# Substitutions in a minibinder against a carboxymuconolactone decarboxylase-like protein

The starting design is a helical minibinder of 71 residues, which lays its second and third helices against a carboxymuconolactone decarboxylase-like domain-containing protein.

Target sequence: MSTETLNFEVPTLDQVSEKNKGILTAIKNQVGFVPNIYATYAYSENALERYTSFANGKTTFNNKEKEVINLVVSQVNGCSYCQAAHTAIGKMNGFTEEQIISLRKGEAPFNKKYDALVKTAKAITLNKGKIEDAVLEIFFNSGYNKENLVDLIVAIGEKTTTNLLHNVTGVEIDFPKAVELS

Starting design: QTEEEIRREIEELERRLREVMESDDPDEDEAMRLMFKLNYLFYVKRPLKEKNPRYERLLKEYQAWLERVEQ

Predicted structure:
Amino acid sequence: MSTETLNFEVPTLDQVSEKNKGILTAIKNQVGFVPNIYATYAYSENALERYTSFANGKTTFNNKEKEVINLVVSQVNGCSYCQAAHTAIGKMNGFTEEQIISLRKGEAPFNKKYDALVKTAKAITLNKGKIEDAVLEIFFNSGYNKENLVDLIVAIGEKTTTNLLHNVTGVEIDFPKAVELS
Amino acid sequence: QTEEEIRREIEELERRLREVMESDDPDEDEAMRLMFKLNYLFYVKRPLKEKNPRYERLLKEYQAWLERVEQ
């Protein structure tokens, strides 16, 4: 008989392996706490390490562009946790609340390049990569190239992984709640 | 952790953040790390449901500084 419950308690540092504890402690030293979703990856012996290596890899996107992608992907995938987390992180990268709401809707009227990026990220995420040529034409005409496109797909995959983990486990949101969009 | 301990930690983190923002060669990564810690102390450690005016003023000051440094 299985001993697994459907309740996903957030693991504490004393409940995870020494490898996972080391990674979570490094995160705590960087941001001042252990975000619940990172602790939740630590149910797996190897997933936290693989995910953090993946998420921290070199990319052609700066921090603002990463948040443009993260906000719209998390909105499309319906992840309340990541909507909350990336609202906070987006503000720390210089976006206003109004700009963040626009980004979550898949628009950036305040910046032409971000507008192309967020619309492309939305289209790829919503349609599972099956997008019209016109979407890519606008993306390339805004100054992005094929290297950026590959990095965009990588970033979408990275954020989708965390979106799915939270949507499945429902662990408590430990960031300020994002405003609801109708 | 007591309310007084949290208050002292906030004051120390604010002091450190202002030192970074006033530096001639500011460490933007350190400033962001300090903002993360401040956000946590203001909103997660305390069950606040609404914007905190002290944090919001600090956030606006930080955002204005970030805009200047990145221009």

All structures here are computed, and each outcome is a prediction drawn from the modeled interface, not a measurement.

The binder gathers around target M92, touching it with M32, M35, F36 and N39 from helix 2 and Y62 from helix 3. Helix 2 also sets R33, K37 and Y40 along the target stretch from Q30 to F33, while its Y43 and V44 meet target P176 and D174. On helix 3, Y62 and Q63 form hydrogen bonds to the target backbone, flanked by L59 and L66.

## 1. F36E/Y62M

Predicted affinity decreases sharply with F36E/Y62M, so the starting design remains the running best. Binder F36 originally lies against target V31, I89 and M92, and binder Y62 hydrogen-bonds to the M92 backbone. The variant cannot be placed reliably on the target. Burying a charged glutamate among nonpolar side chains is probably costly, and methionine lacks tyrosine's hydroxyl, but the two effects cannot be separated.

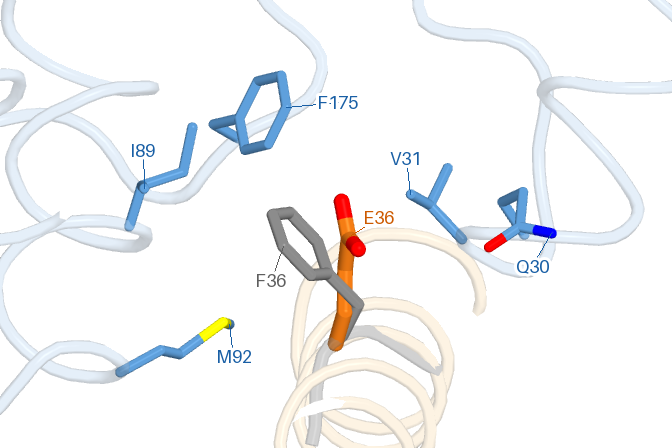
F36E overlaid on the earlier pose, with the old side chain in gray, the new one in orange, and target Q30, V31, I89, M92 and F175 in blue. Dashes in these pictures mark polar contacts in a single prediction; the text counts only contacts that most of the models share.

## 2. F36L/L59W

F36L/L59W decreases predicted affinity and is set aside. The smaller leucine at binder position 36 keeps target V31 but loses I89 and M92. On helix 3, W59 touches target M92 as well as K91. Elsewhere, binder E70 gains a salt bridge to target K64, and binder Q63 loses its hydrogen bond to the backbone of target F95. An underfilled nonpolar patch could explain the result, although the tryptophan may contribute.

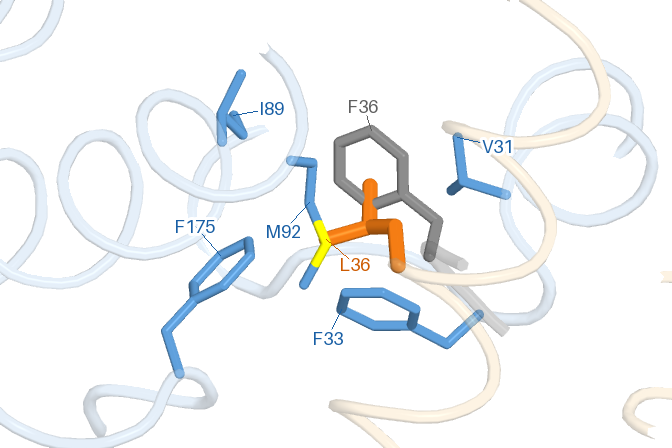
F36L beside target V31, F33, I89, M92 and F175.

## 3. K60A

With K60A, predicted affinity is essentially unchanged, and the running best keeps its lysine. Neither side chain makes lasting contact with the target from this helix 3 position, which probably explains the tolerance.

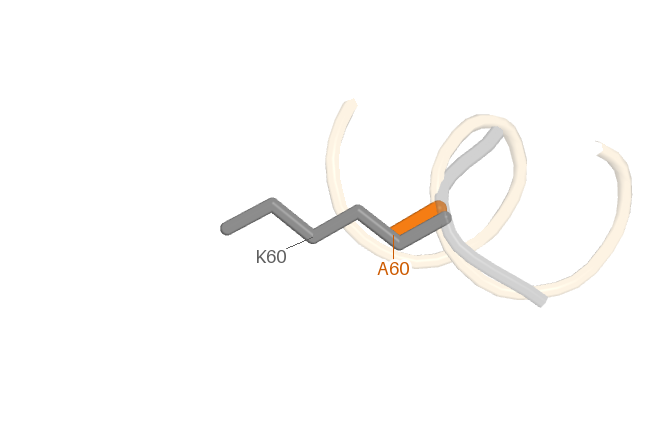
K60A, with no target residue near enough to draw.

## 4. V44R/K51H

The pair V44R/K51H brings a large decrease in predicted affinity and is dropped. In the running best, V44 on helix 2 rests against target D174, while loop residue K51 only grazes target E97. Arginine might seem a natural partner for aspartate, yet the variant has no dependable pose. Its long side chain may not fit here, though K51H could share the blame.

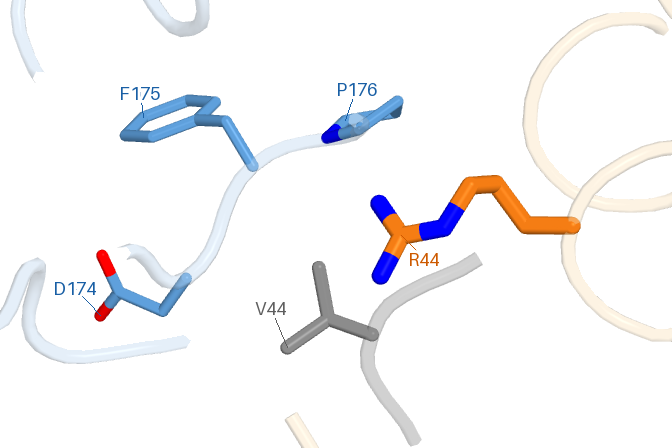
V44R overlaid on the earlier pose, near target D174, F175 and P176.

## 5. F36M/K37R

Predicted affinity increases with F36M/K37R, which becomes the running best. Binder M36 retains phenylalanine's contacts with target V31, I89 and M92 and also reaches F175. Binder R37 lies against target G32, as the lysine did, and binder R33 picks up target V31. A flexible, unbranched methionine may follow this nonpolar surface better than a rigid ring or a shorter leucine, but the gain belongs to the pair.

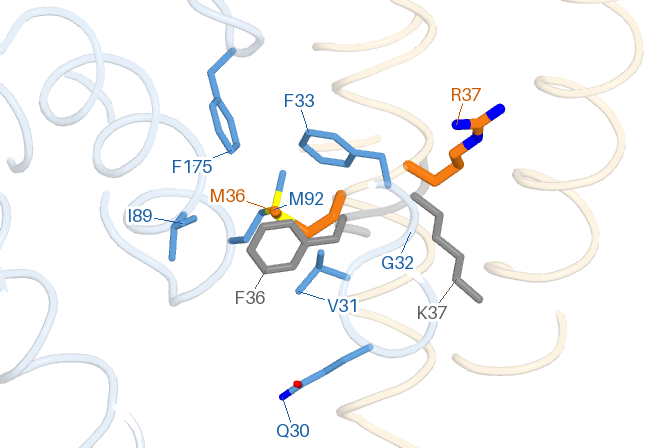
F36M/K37R with target Q30, V31, G32, F33, I89, M92 and F175.

## 6. V44L

V44L sharply decreases predicted affinity, so valine stays. Binder V44 touches target D174, whereas the leucine variant yields no trustworthy placement from which to read contacts. Leucine is only one carbon larger, but it branches farther from the backbone. Together with variant 4, this suggests that position 44 has little room for a longer side chain.

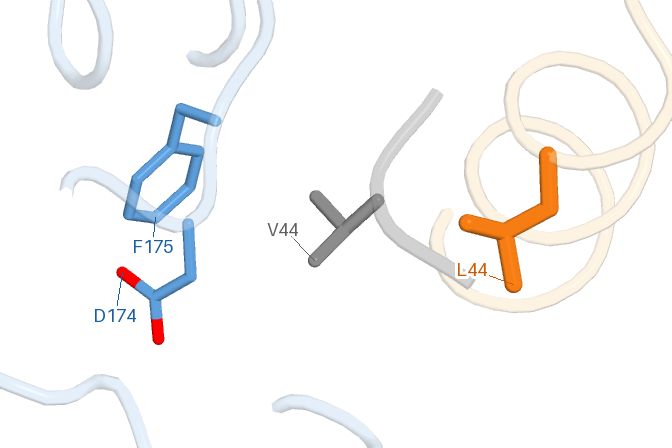
V44L overlaid on the earlier pose, beside target D174 and F175.

## 7. M32H/Y43I

For M32H/Y43I, the decrease in predicted affinity is large, and neither substitution is kept. Toward opposite ends of helix 2, binder M32 normally meets target M92 and binder Y43 meets target P176. How the variant sits is uncertain. Histidine is more polar than methionine, and isoleucine lacks the aromatic face that often suits proline, so either change could be responsible.

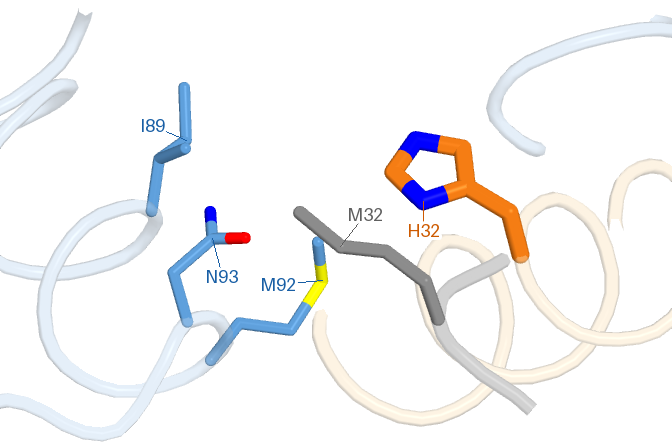
M32H near target I89, M92 and N93.

## 8. N39M

The single substitution N39M increases predicted affinity and joins the running best. Just before this change, binder N39 on helix 2 touches target M92 and P176. Methionine keeps both and adds F33 and F175, and the salt bridge from binder E70 to target K64 also appears. The likely benefit is replacing a polar amide, which is costly to bury without hydrogen-bond partners, with a side chain that matches its nonpolar surroundings.

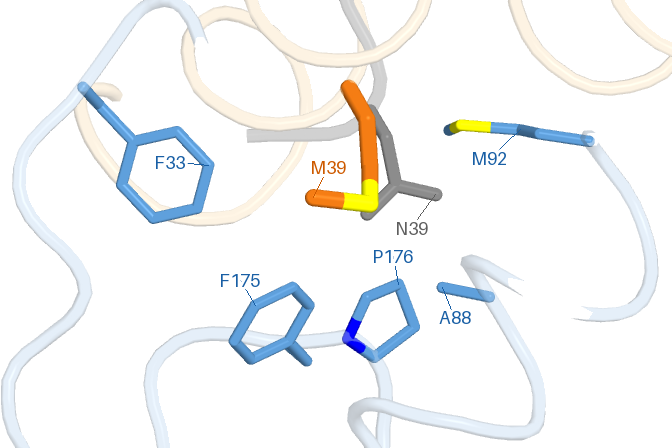
N39M among target F33, A88, M92, F175 and P176.

## 9. R46L/L66F

R46L/L66F gives an increase in predicted affinity, and both substitutions are carried forward. On helix 3, binder F66 keeps leucine's contact with target N93 and extends to G94. Because glycine has no side chain, a flat ring can approach its backbone closely. Binder position 46 lies in a loop and has no persistent target contact before or after. F66 is thus the more plausible contributor, though an indirect effect of L46 remains possible.

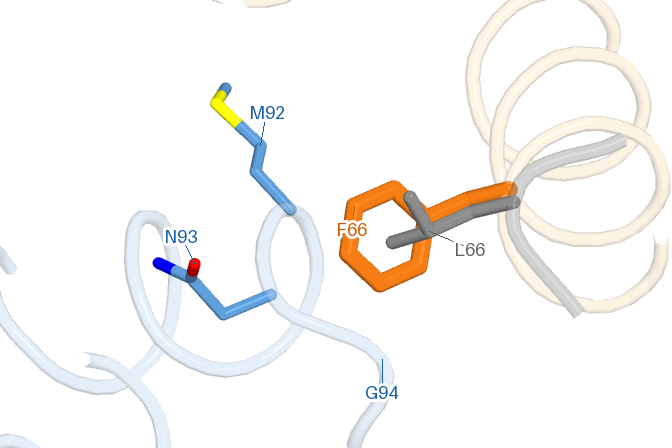
L66F beside target M92, N93 and G94.

## 10. Y62H

Predicted affinity decreases with Y62H, and the running best keeps tyrosine. Binder H62 still touches target M92 and hydrogen-bonds to its backbone. Nearby, binder F66 loses target G94, while binder L59 and Q63 gain packing against target M92 and K91, respectively. The smaller ring may shift how helix 3 sits, but these mixed changes do not clearly explain the loss.

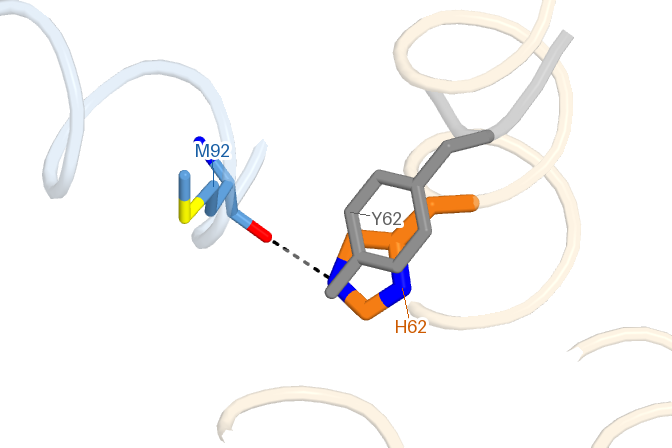
Y62H next to target M92.

## 11. Y62H/F66L

Y62H/F66L also decreases predicted affinity relative to the running best and is discarded. Binder H62 again preserves tyrosine's contacts, while L66 touches target N93 without reaching G94. Binder L59 gains target M92, and binder Q63 gains a hydrogen bond to the backbone of target F95. Both histidine variants lack the G94 contact, which hints that it matters. However, Y62H is unfavorable alone, so the cost of F66L is unclear.

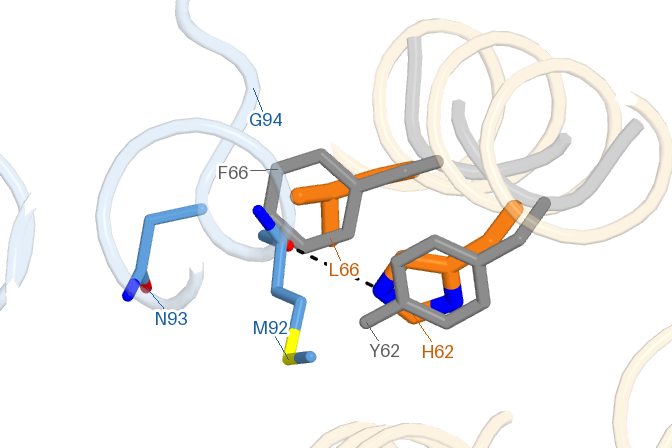
Y62H/F66L with target M92, N93 and G94.

## 12. E28V/M39V

Predicted affinity holds about level with E28V/M39V, and the running best stands. Binder position 28, on helix 2, has no regular target partner in either form. Binder V39 keeps target M92 and P176 but gives up F33 and F175. Meanwhile, binder M32 gains target N93, and binder Q63 hydrogen-bonds to the backbone of target F95. This refines variant 8: nonpolar character at position 39 may matter more than reach, unless E28V or the new contacts offset a loss.

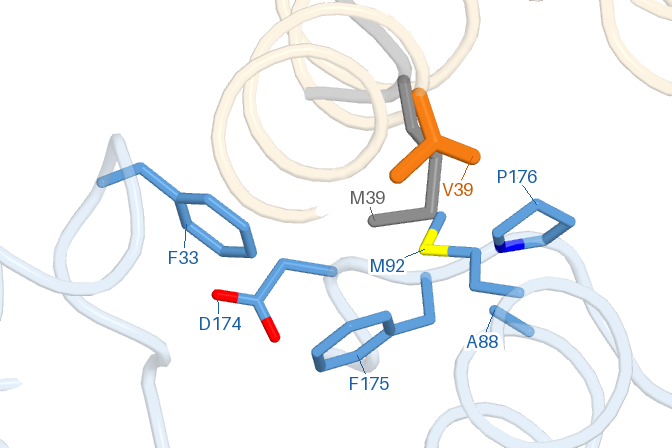
M39V among target F33, A88, M92, D174, F175 and P176.

## 13. L59D/Q63E

A decrease in predicted affinity follows L59D/Q63E, so the pair is not adopted. Binder L59 only brushes target K91 in the running best, and D59 forms a salt bridge with it. However, binder Q63's hydrogen bond to the K91 backbone disappears, leaving E63 in marginal contact. Glutamine can donate a hydrogen bond to a backbone carbonyl, which charged glutamate cannot. That loss may outweigh the salt bridge, and acids a helical turn apart may also repel each other.

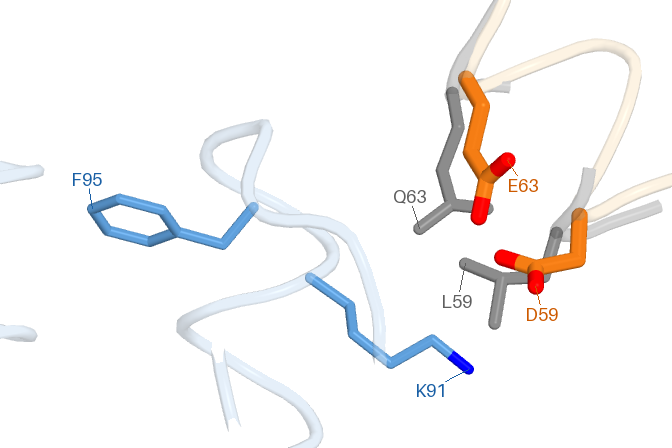
L59D/Q63E near target K91 and F95.

## 14. D25E

D25E leaves predicted affinity much the same and is not retained. Neither residue engages the target consistently from this binder loop, and the charge is preserved, so the interface probably feels little difference.

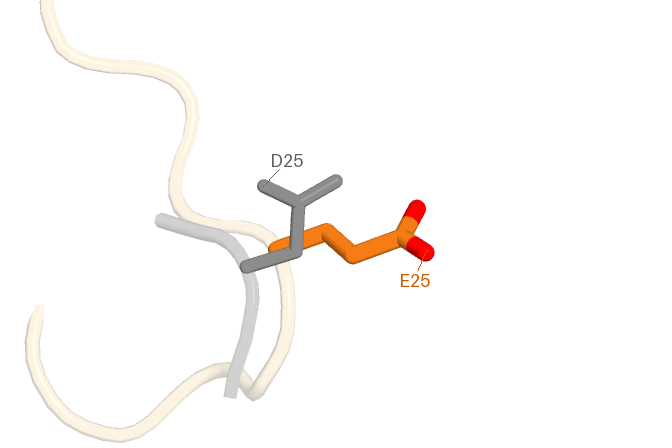
D25E, with no target residue within drawing range.

## 15. K49P/P53A

K49P/P53A makes no appreciable difference to predicted affinity, and the running best is unchanged. Binder positions 49, in a loop, and 53, in helix 3, lack stable target contacts before and after. Proline restricts the backbone, but this region appears to tolerate moving it.

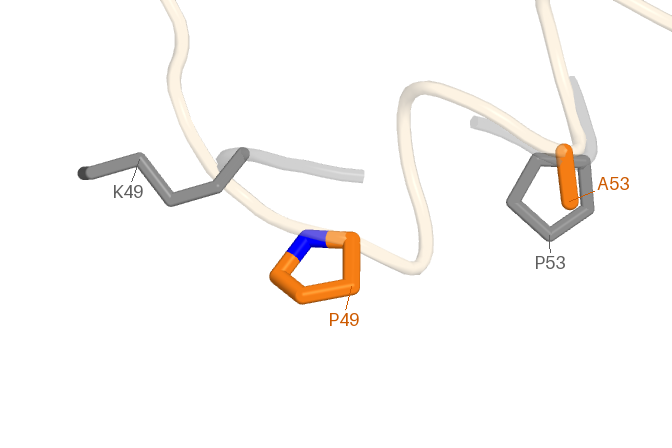
K49P/P53A, with the old binder overlaid on the new pose and no target residue near enough to draw.

## The overall best design

The best design is variant 9, which carries F36M/K37R/N39M/R46L/L66F relative to the start. Its predicted affinity is far higher than the starting design's, and its interface is modeled with confidence.

Final sequence: QTEEEIRREIEELERRLREVMESDDPDEDEAMRLMMRLMYLFYVKLPLKEKNPRYERLLKEYQAWFERVEQ

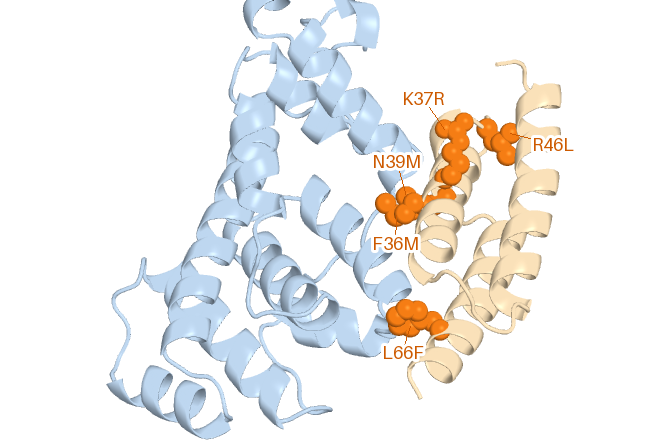
The whole final complex, with the target in pale blue, the binder in pale orange, and side chains that differ from the start as orange spheres.

## What this target wants from a binder

The predictions favor a nonpolar face on helix 2 that covers target M92 and nearby V31, F33, I89, F175 and P176. Methionine serves at binder position 36, tested alongside R37, which hydrogen-bonds to the backbone of target G32 in the final model. Position 39 favors methionine over asparagine, and valine may suffice. Binder M32, M35, Y40, Y43 and a compact V44 complete this face, although M35 and Y40 are never varied.

On helix 3, the models favor Y62 and Q63, which hydrogen-bond to the target backbone at M92 and K91, and probably an aromatic F66 over target N93 and G94. Binder E70 adds a salt bridge to target K64, whose own contribution is untested.

The predictions argue against a longer side chain at binder position 44 and histidine at 62. On the weaker evidence of paired substitutions, they also disfavor glutamate or leucine at 36, acids at 59 and 63 together, and M32H/Y43I. Variants that change only positions away from the interface leave predicted affinity about where it is.